Designing a minibinder against a cyanobacterial peptidase A2 domain

How do you cover a patch of hydrophobic side chains when charged and polar groups lie all around it? That is the problem posed by our target, a peptidase A2 domain-containing protein from Cyanophyceae. Its strands present prolines, leucines and aromatic rings, with arginines, glutamates and a lysine nearby.

Here is the target: MTITRFPYKRIRGIDQPIIPIGLEMNDLWLPLEVYIDTGAEYTVIESRIAESVGFNYRQGKRIYLKVGNGSLITVYLNRLNLQLGKIRLLCRVGFSDQLNVNYNILGKVDIFEKFKVCFAQAERMITFEKIKESS

And here is the starting binder, 66 residues long: MDFDDDEEMFELLKYMDILKNIKIEDEEFKEKVKKLIKEISDKLELDYEDVAKLVKAYIKLMKSNQ

In silico complex, binder last:
């Protein structure tokens, strides 16, 4: 059983659920920060990150996701290896040039579905406990 | 190059923040980046060329955000 712990990142006096992950693209593991968003269906990464390593993210399945203001953004889903702590997962990662926020988003599909996630805001700690899977 | 754990990823991201503070137009940019790559490689015991690839990716990202 593997338990991974992350501290919250304090930004302007507020503890935010921002954690590091690794993404493998074109044989390069790239570290980046993601905002843990329990309301997000998919993990979504700014497309410039894929471009920085020459990864053709548009080869992925194009979908449309609804954002907070009700408008749709275009997202390209790619199956990529993602590292959370010491755990590596093959998961669907969306790329968008319309993300229009200062951070990337970690979402439900292929991520939160596989972990027990505890947000201990008062202790400034977030824990991911891998759920033992029969497959 | 891969990561041993979240602590190594945190350290690498701290160095990427330092990289973002080096002005691309600085005449000493290349020398400062080279020193940073060596410092990361030495401290985290990572291969110099692997760190260089990572830093190059981040520099490209910095340029695309201008």
């Amino acid at each position: 059983m593997t338990i991974t712990r992350f501290p919250y990142k304090r930004i302007r006096g507020i503890d935010q659920p921002i954690i590091p992950i690794g993404l493998e693209m074109n044989d390069l593991w790239l570290p980046l920060e993601v905002y843990i968003d329990t309301g997000a269906e998919y993990t979504v990464i700014e497309s410039r990150i894929a471009e920085s390593v020459g990864f053709n993210y548009r080869q992925g399945k194009r979908i449309y996701l609804k954002v907070g203001n009700g408008s749709l953004i275009t997202v390209y889903l790619n199956r990529l290896n993602l590292q959370l702590g010491k755990i590596r997962l093959l998961c669907r990662v969306g790329f968008s040039d319309q993300l229009n926020v200062n951070y990337n988003i970690l979402g439900k599909v292929d991520i939160f579905e596989k972990f027990k996630v505890c947000f201990a805001q008062a202790e400034r700690m977030i824990t991911f406990e891998k759920i033992k899977e029969s497959s | 190059m891969d990561f041993d754990d979240d602590e190594e990823m945190f350290e690498l991201l701290k160095y990427m923040d330092i990289l973002k503070n080096i002005k691309i137009e600085d005449e000493e940019f290349k020398e400062k980046v080279k020193k940073l790559i060596k410092e990361i490689s030495d401290k985290l015991e990572l291969d110099y060329e692997d760190v260089a690839k990572l830093v190059k990716a981040y520099i490209k990202l910095m340029k695309s955000n201008q």

All the structures and outcomes that follow are computed predictions, and real binding may differ.

At the outset, the binder's opening loop lies against target W29, K86 and R88. Its first helix covers target F6, P20 and P31, and its third runs from target L30 to the helix bearing R48. Each candidate mutates the parent sequence, meaning the best binder so far, and is compared with it.

1. We begin with L61→I, in the third helix, and predicted affinity is about the same. Leucine rests against target R48 and I49, whereas isoleucine meets I49 and S52. One contact seems to make up for the other, and we keep leucine.

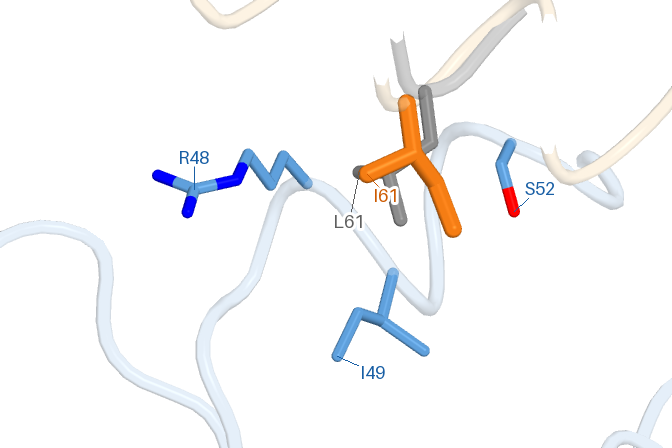
Binder L61→I beside target R48, I49 and S52, with the old side chain gray, the new one orange and target residues blue. These views use one predicted model apiece and draw its polar contacts as dashes; the text counts only contacts that most of the models share.

2. With L13→Y, in the first helix, predicted binding is far weaker. Leucine sits on a hydrophobic patch of target P20, P31 and L32. The candidate cannot be placed reliably, so we can only infer that tyrosine is too bulky or polar there.

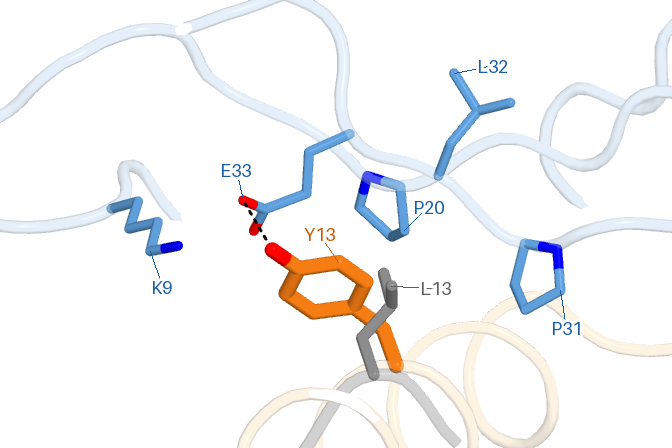
Binder L13→Y with target P20, P31 and L32.

3. The pair D6→M + L13→Y is strongly disfavored by the calculation. Binder D6, also in the first helix, normally touches target F6, but again no dependable complex emerges. Since L13→Y does similar damage alone, we learn little about methionine.

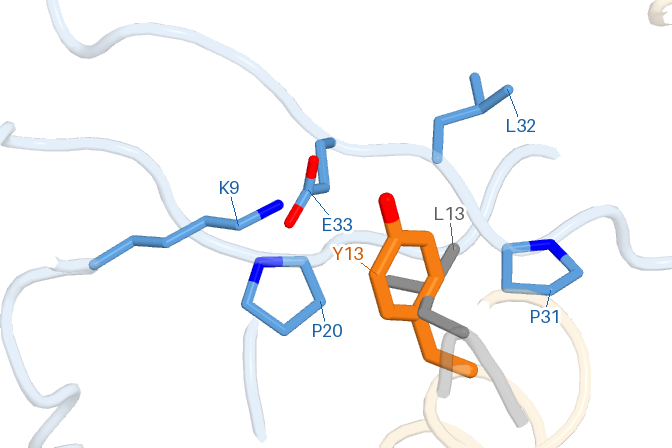
The pair's L13→Y mutation, near target P20, P31 and L32.

4. Next comes A57→Q, in the third helix, and predicted affinity is much lower. Alanine only grazes target L28, L30, S52 and V53. Glutamine may not fit among those neighbors, although the candidate's position is too uncertain to show a clash.

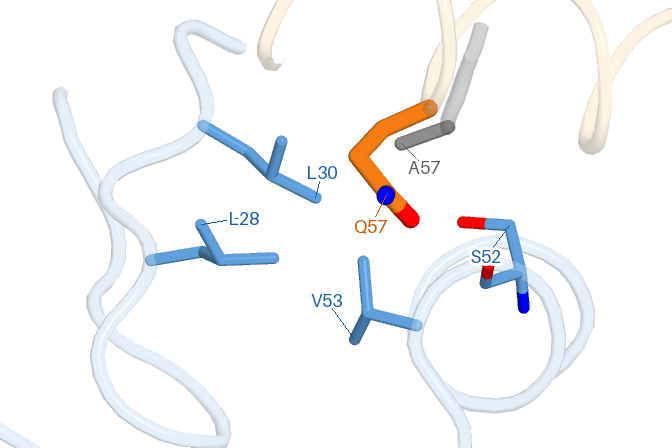
Binder A57→Q among target L28, L30, S52 and V53.

5. Further along that helix, S64→D makes predicted binding weaker. Serine lies against target R48, so you might expect an acid to suit. Instead, aspartate ends up near target E51, where like charges probably repel. The starting binder remains our parent sequence.

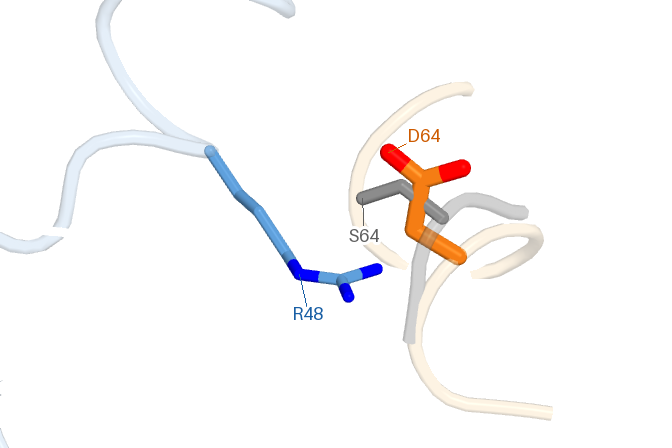
Binder S64→D beside target R48.

6. Now take D4→E + Y58→N: predicted affinity is higher. In the loop, either acid merely brushes target Q83 and K86. In the third helix, asparagine gives up tyrosine's packing against target L30 and P31 and its hydrogen bond to the P31 backbone. Meanwhile binder M9 gains target P31 and Q83, and binder F10 loses its contacts. These exchanges do not clearly explain the gain. Both mutations carry forward.

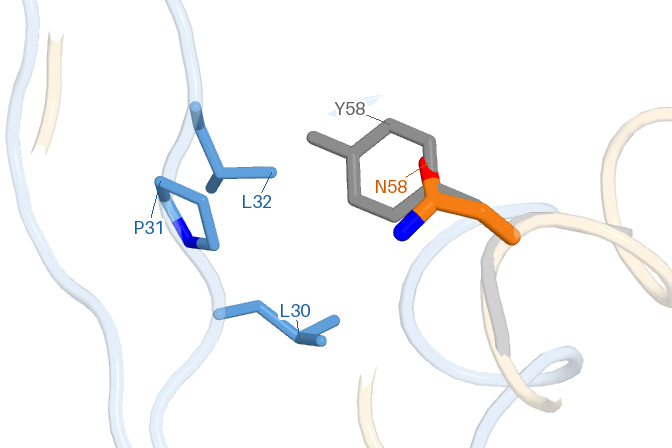
Binder Y58→N with target L30, P31 and L32.

7. The combination L13→I + L54→V is disfavored by the calculation. Isoleucine keeps leucine's contacts and adds target E33, while valine, in the third helix, holds target P31 but trades L30 for L28. Branching next to the backbone may fit less well, though we cannot say at which position.

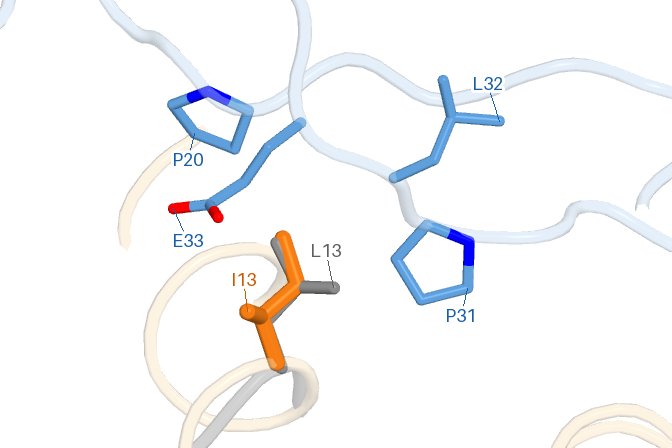
Binder L13→I with target P20, P31, L32 and E33.

8. For M1→Y + L61→F, predicted binding is far weaker. The terminal methionine hardly reaches target W29, whereas the leucine lies against target R48 and I49. A rigid ring might crowd that helix, but the complex is uncertain and either mutation could be responsible.

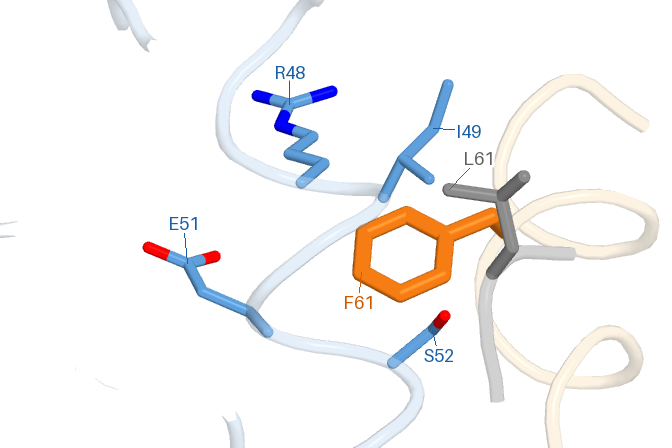
Binder L61→F, overlaid on the parent sequence's pose, near target R48, I49 and S52.

9. What about L54→F? Predicted affinity is much lower, and the binder has no convincing placement. Leucine fits against target L30 and P31, so hydrophobic character alone appears insufficient. Size and shape probably matter too.

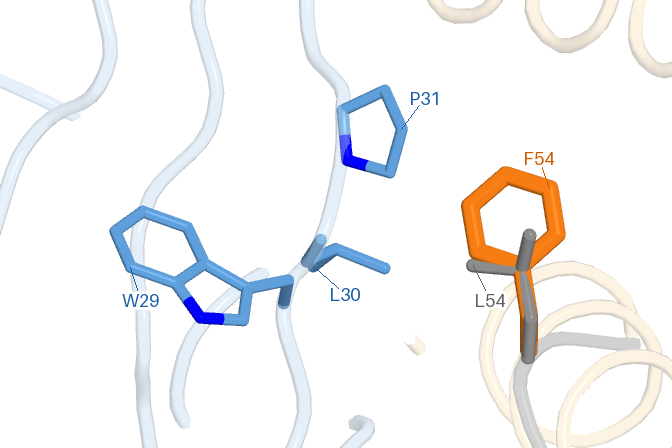
Binder L54→F beside target W29, L30 and P31.

10. In the opening loop, D2→N + F3→Y is heavily disfavored by the calculation. Asparagine replaces a salt bridge to target R88 with a hydrogen bond and leaves target W29. Tyrosine gains a hydrogen bond to the W29 backbone but loses phenylalanine's contacts with target G22 and L30. The new bonds apparently cannot repay those losses.

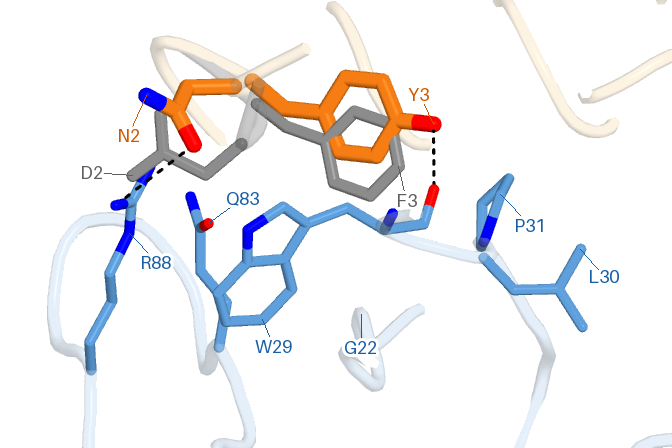
Binder D2→N + F3→Y with target G22, W29, L30 and R88.

11. With L12→D + N65→K, predicted binding is much weaker. In the parent sequence, L12 skims target P31 and N65 hydrogen-bonds to target R48. Without a trustworthy complex, we have two suspects: an acid near a hydrophobic patch, and a lysine facing another positive charge.

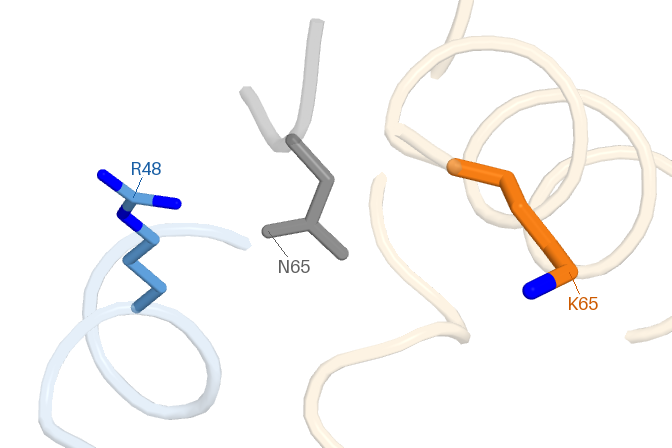
Binder N65→K, overlaid on the parent sequence's pose, beside target R48.

12. Back in the first helix, D6→E is favored by the calculation. Glutamate keeps the contact with target F6 and also reaches T4. The charge is unchanged, so the extra methylene's reach is the likely benefit. This candidate becomes the parent sequence.

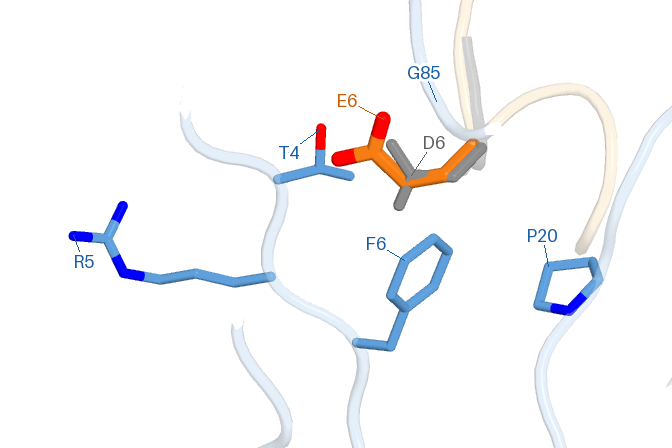
Binder D6→E with target T4 and F6.

13. In the same helix, F10→L + L13→N gives far lower predicted affinity. Binder F10, whose contacts come and go between models, here starts against target F6, P7 and P20. The candidate's placement is unresolved. Polar asparagine plausibly suits target P20, P31 and L32 poorly, but losing the ring may also contribute.

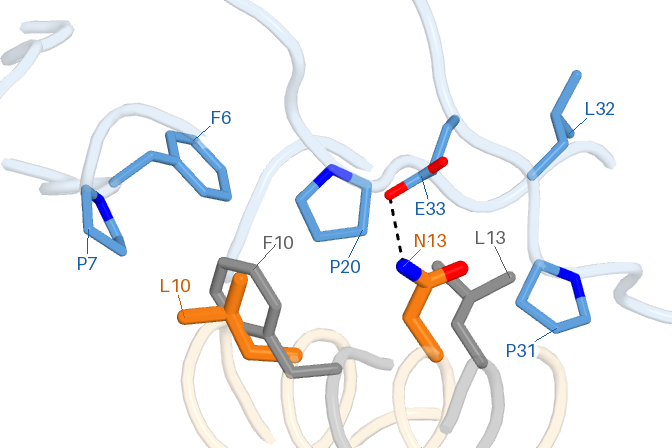
Binder F10→L + L13→N with target F6, P20, P31 and L32.

14. Turning to the loop, E4→N + D5→N makes predicted binding far weaker. Position 5 slips from its contact with target K86, binder E6 loses target T4, and binder M9 loses target G85. Removing two negative charges near a lysine may loosen this whole stretch.

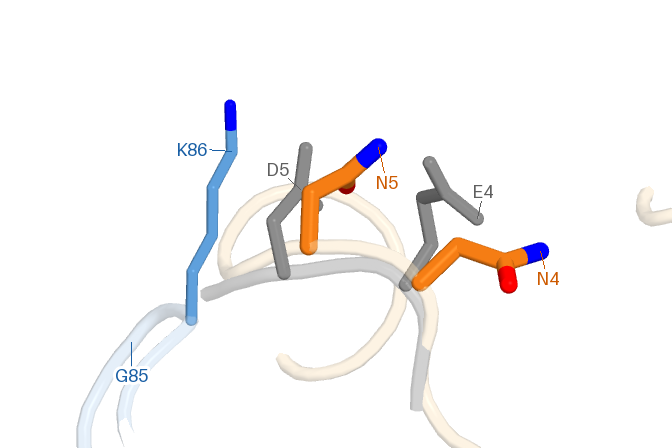
Binder E4→N + D5→N beside target G85 and K86.

15. Now consider D2→Y + N58→Y, for which predicted binding is stronger. Binder Y2 gives up the salt bridge but lies against target W29, R88 and now Q83. The restored Y58 again touches target L30 and hydrogen-bonds to the P31 backbone. Either ring could supply the gain, and both enter the parent sequence.

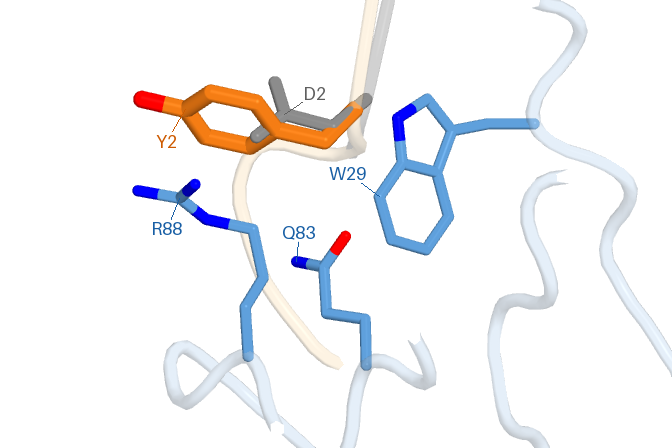
Binder D2→Y with target W29, Q83 and R88.

16. The mutation L54→W is strongly disfavored by the calculation. Tryptophan reaches target L28 and hydrogen-bonds to the W29 backbone, but abandons L30 and P31. As with phenylalanine, a large ring seems unable to reproduce leucine's fit.

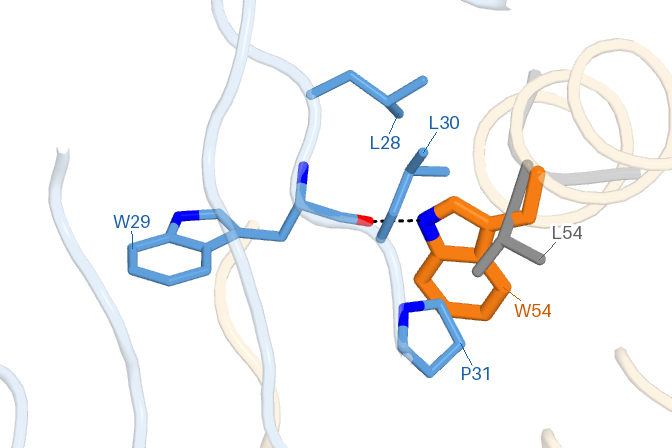
Binder L54→W with target L28, W29, L30 and P31.

17. At the same position, L54→M leaves predicted affinity essentially unchanged. Methionine retains target P31 and loses L30, while small contacts appear elsewhere. Its flexible chain presumably adapts where rings cannot. Leucine stays.

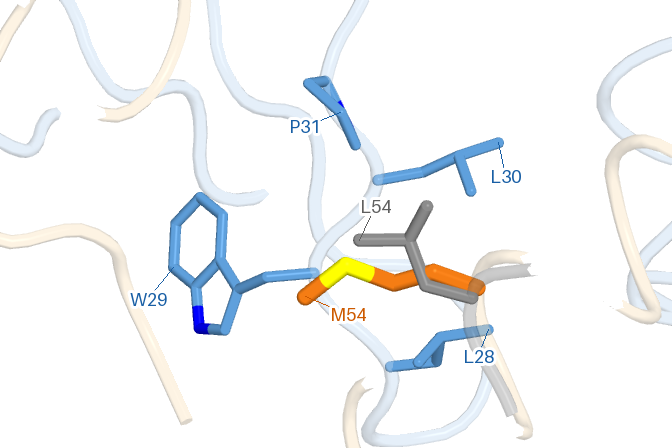
Binder L54→M near target L28, L30 and P31.

18. With D5→E + L61→I, predicted binding is much weaker. Isoleucine again shifts from target R48 to S52, glutamate scarcely meets target K86, and binder E6 loses target T4. Because L61→I is neutral in the starting binder, suspicion falls on D5→E, although the background has changed. Length may matter here as well as charge.

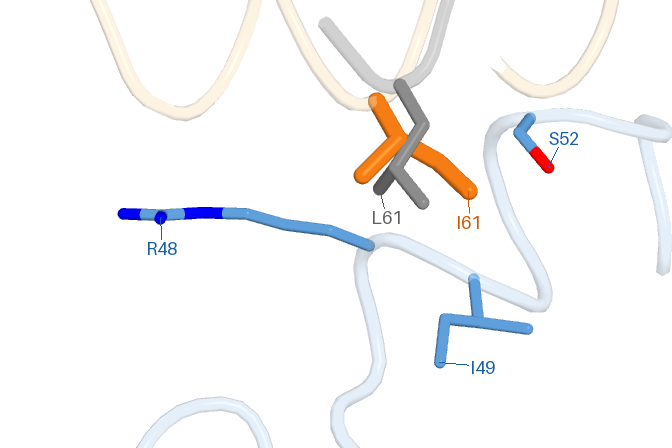
The pair's L61→I mutation, beside target R48, I49 and S52.

19. For D5→L + A57→Y, predicted affinity is far lower, and no reliable arrangement is found. Leucine removes the acid beside target K86, while tyrosine adds bulk near target L28, L30, S52 and V53. Earlier candidates cast doubt on both changes, and neither is kept.

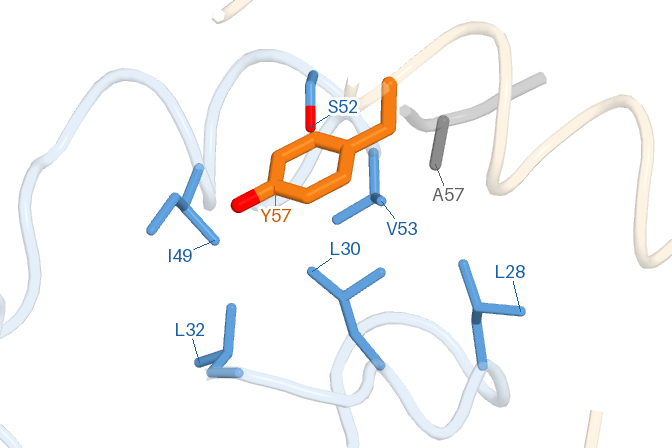
Binder A57→Y among target L28, L30, S52 and V53.

The best design overall is therefore candidate 15: MYFEDEEEMFELLKYMDILKNIKIEDEEFKEKVKKLIKEISDKLELDYEDVAKLVKAYIKLMKSNQ

It differs from the start by D2→Y + D4→E + D6→E, with position 58 back at tyrosine. Its predicted binding is far stronger than the starting binder's, and its interface is modelled with confidence.

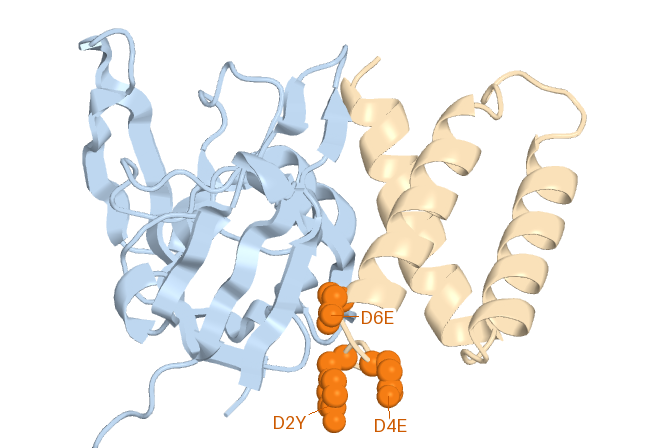
The final complex, with the target pale blue, the binder pale orange and side chains that differ from the start as orange spheres.

So what does this target want? The predictions favor a closely fitted hydrophobic center, with binder F3, M9, L13 and L54 covering the surface around target P20, L30 and P31. They favor leucine at 13, leucine or methionine at 54, a small alanine at 57, and leucine or perhaps isoleucine at 61, against the target helix.

Around that center, they favor glutamate at binder position 6, reaching target T4, and apparently a short aspartate at 5, beside target K86. Neutral, polar S64 and N65 on the binder meet target R48. Tyrosines at binder positions 2 and 58 are favored together, though Y58 seems dispensable, and binder E4 has no separately established benefit.

What the predictions suggest avoiding is aromatic bulk at 13 or 54, a large side chain at 57, an acid at 64 near target E51, and stripping the loop of its negative charge beside target K86.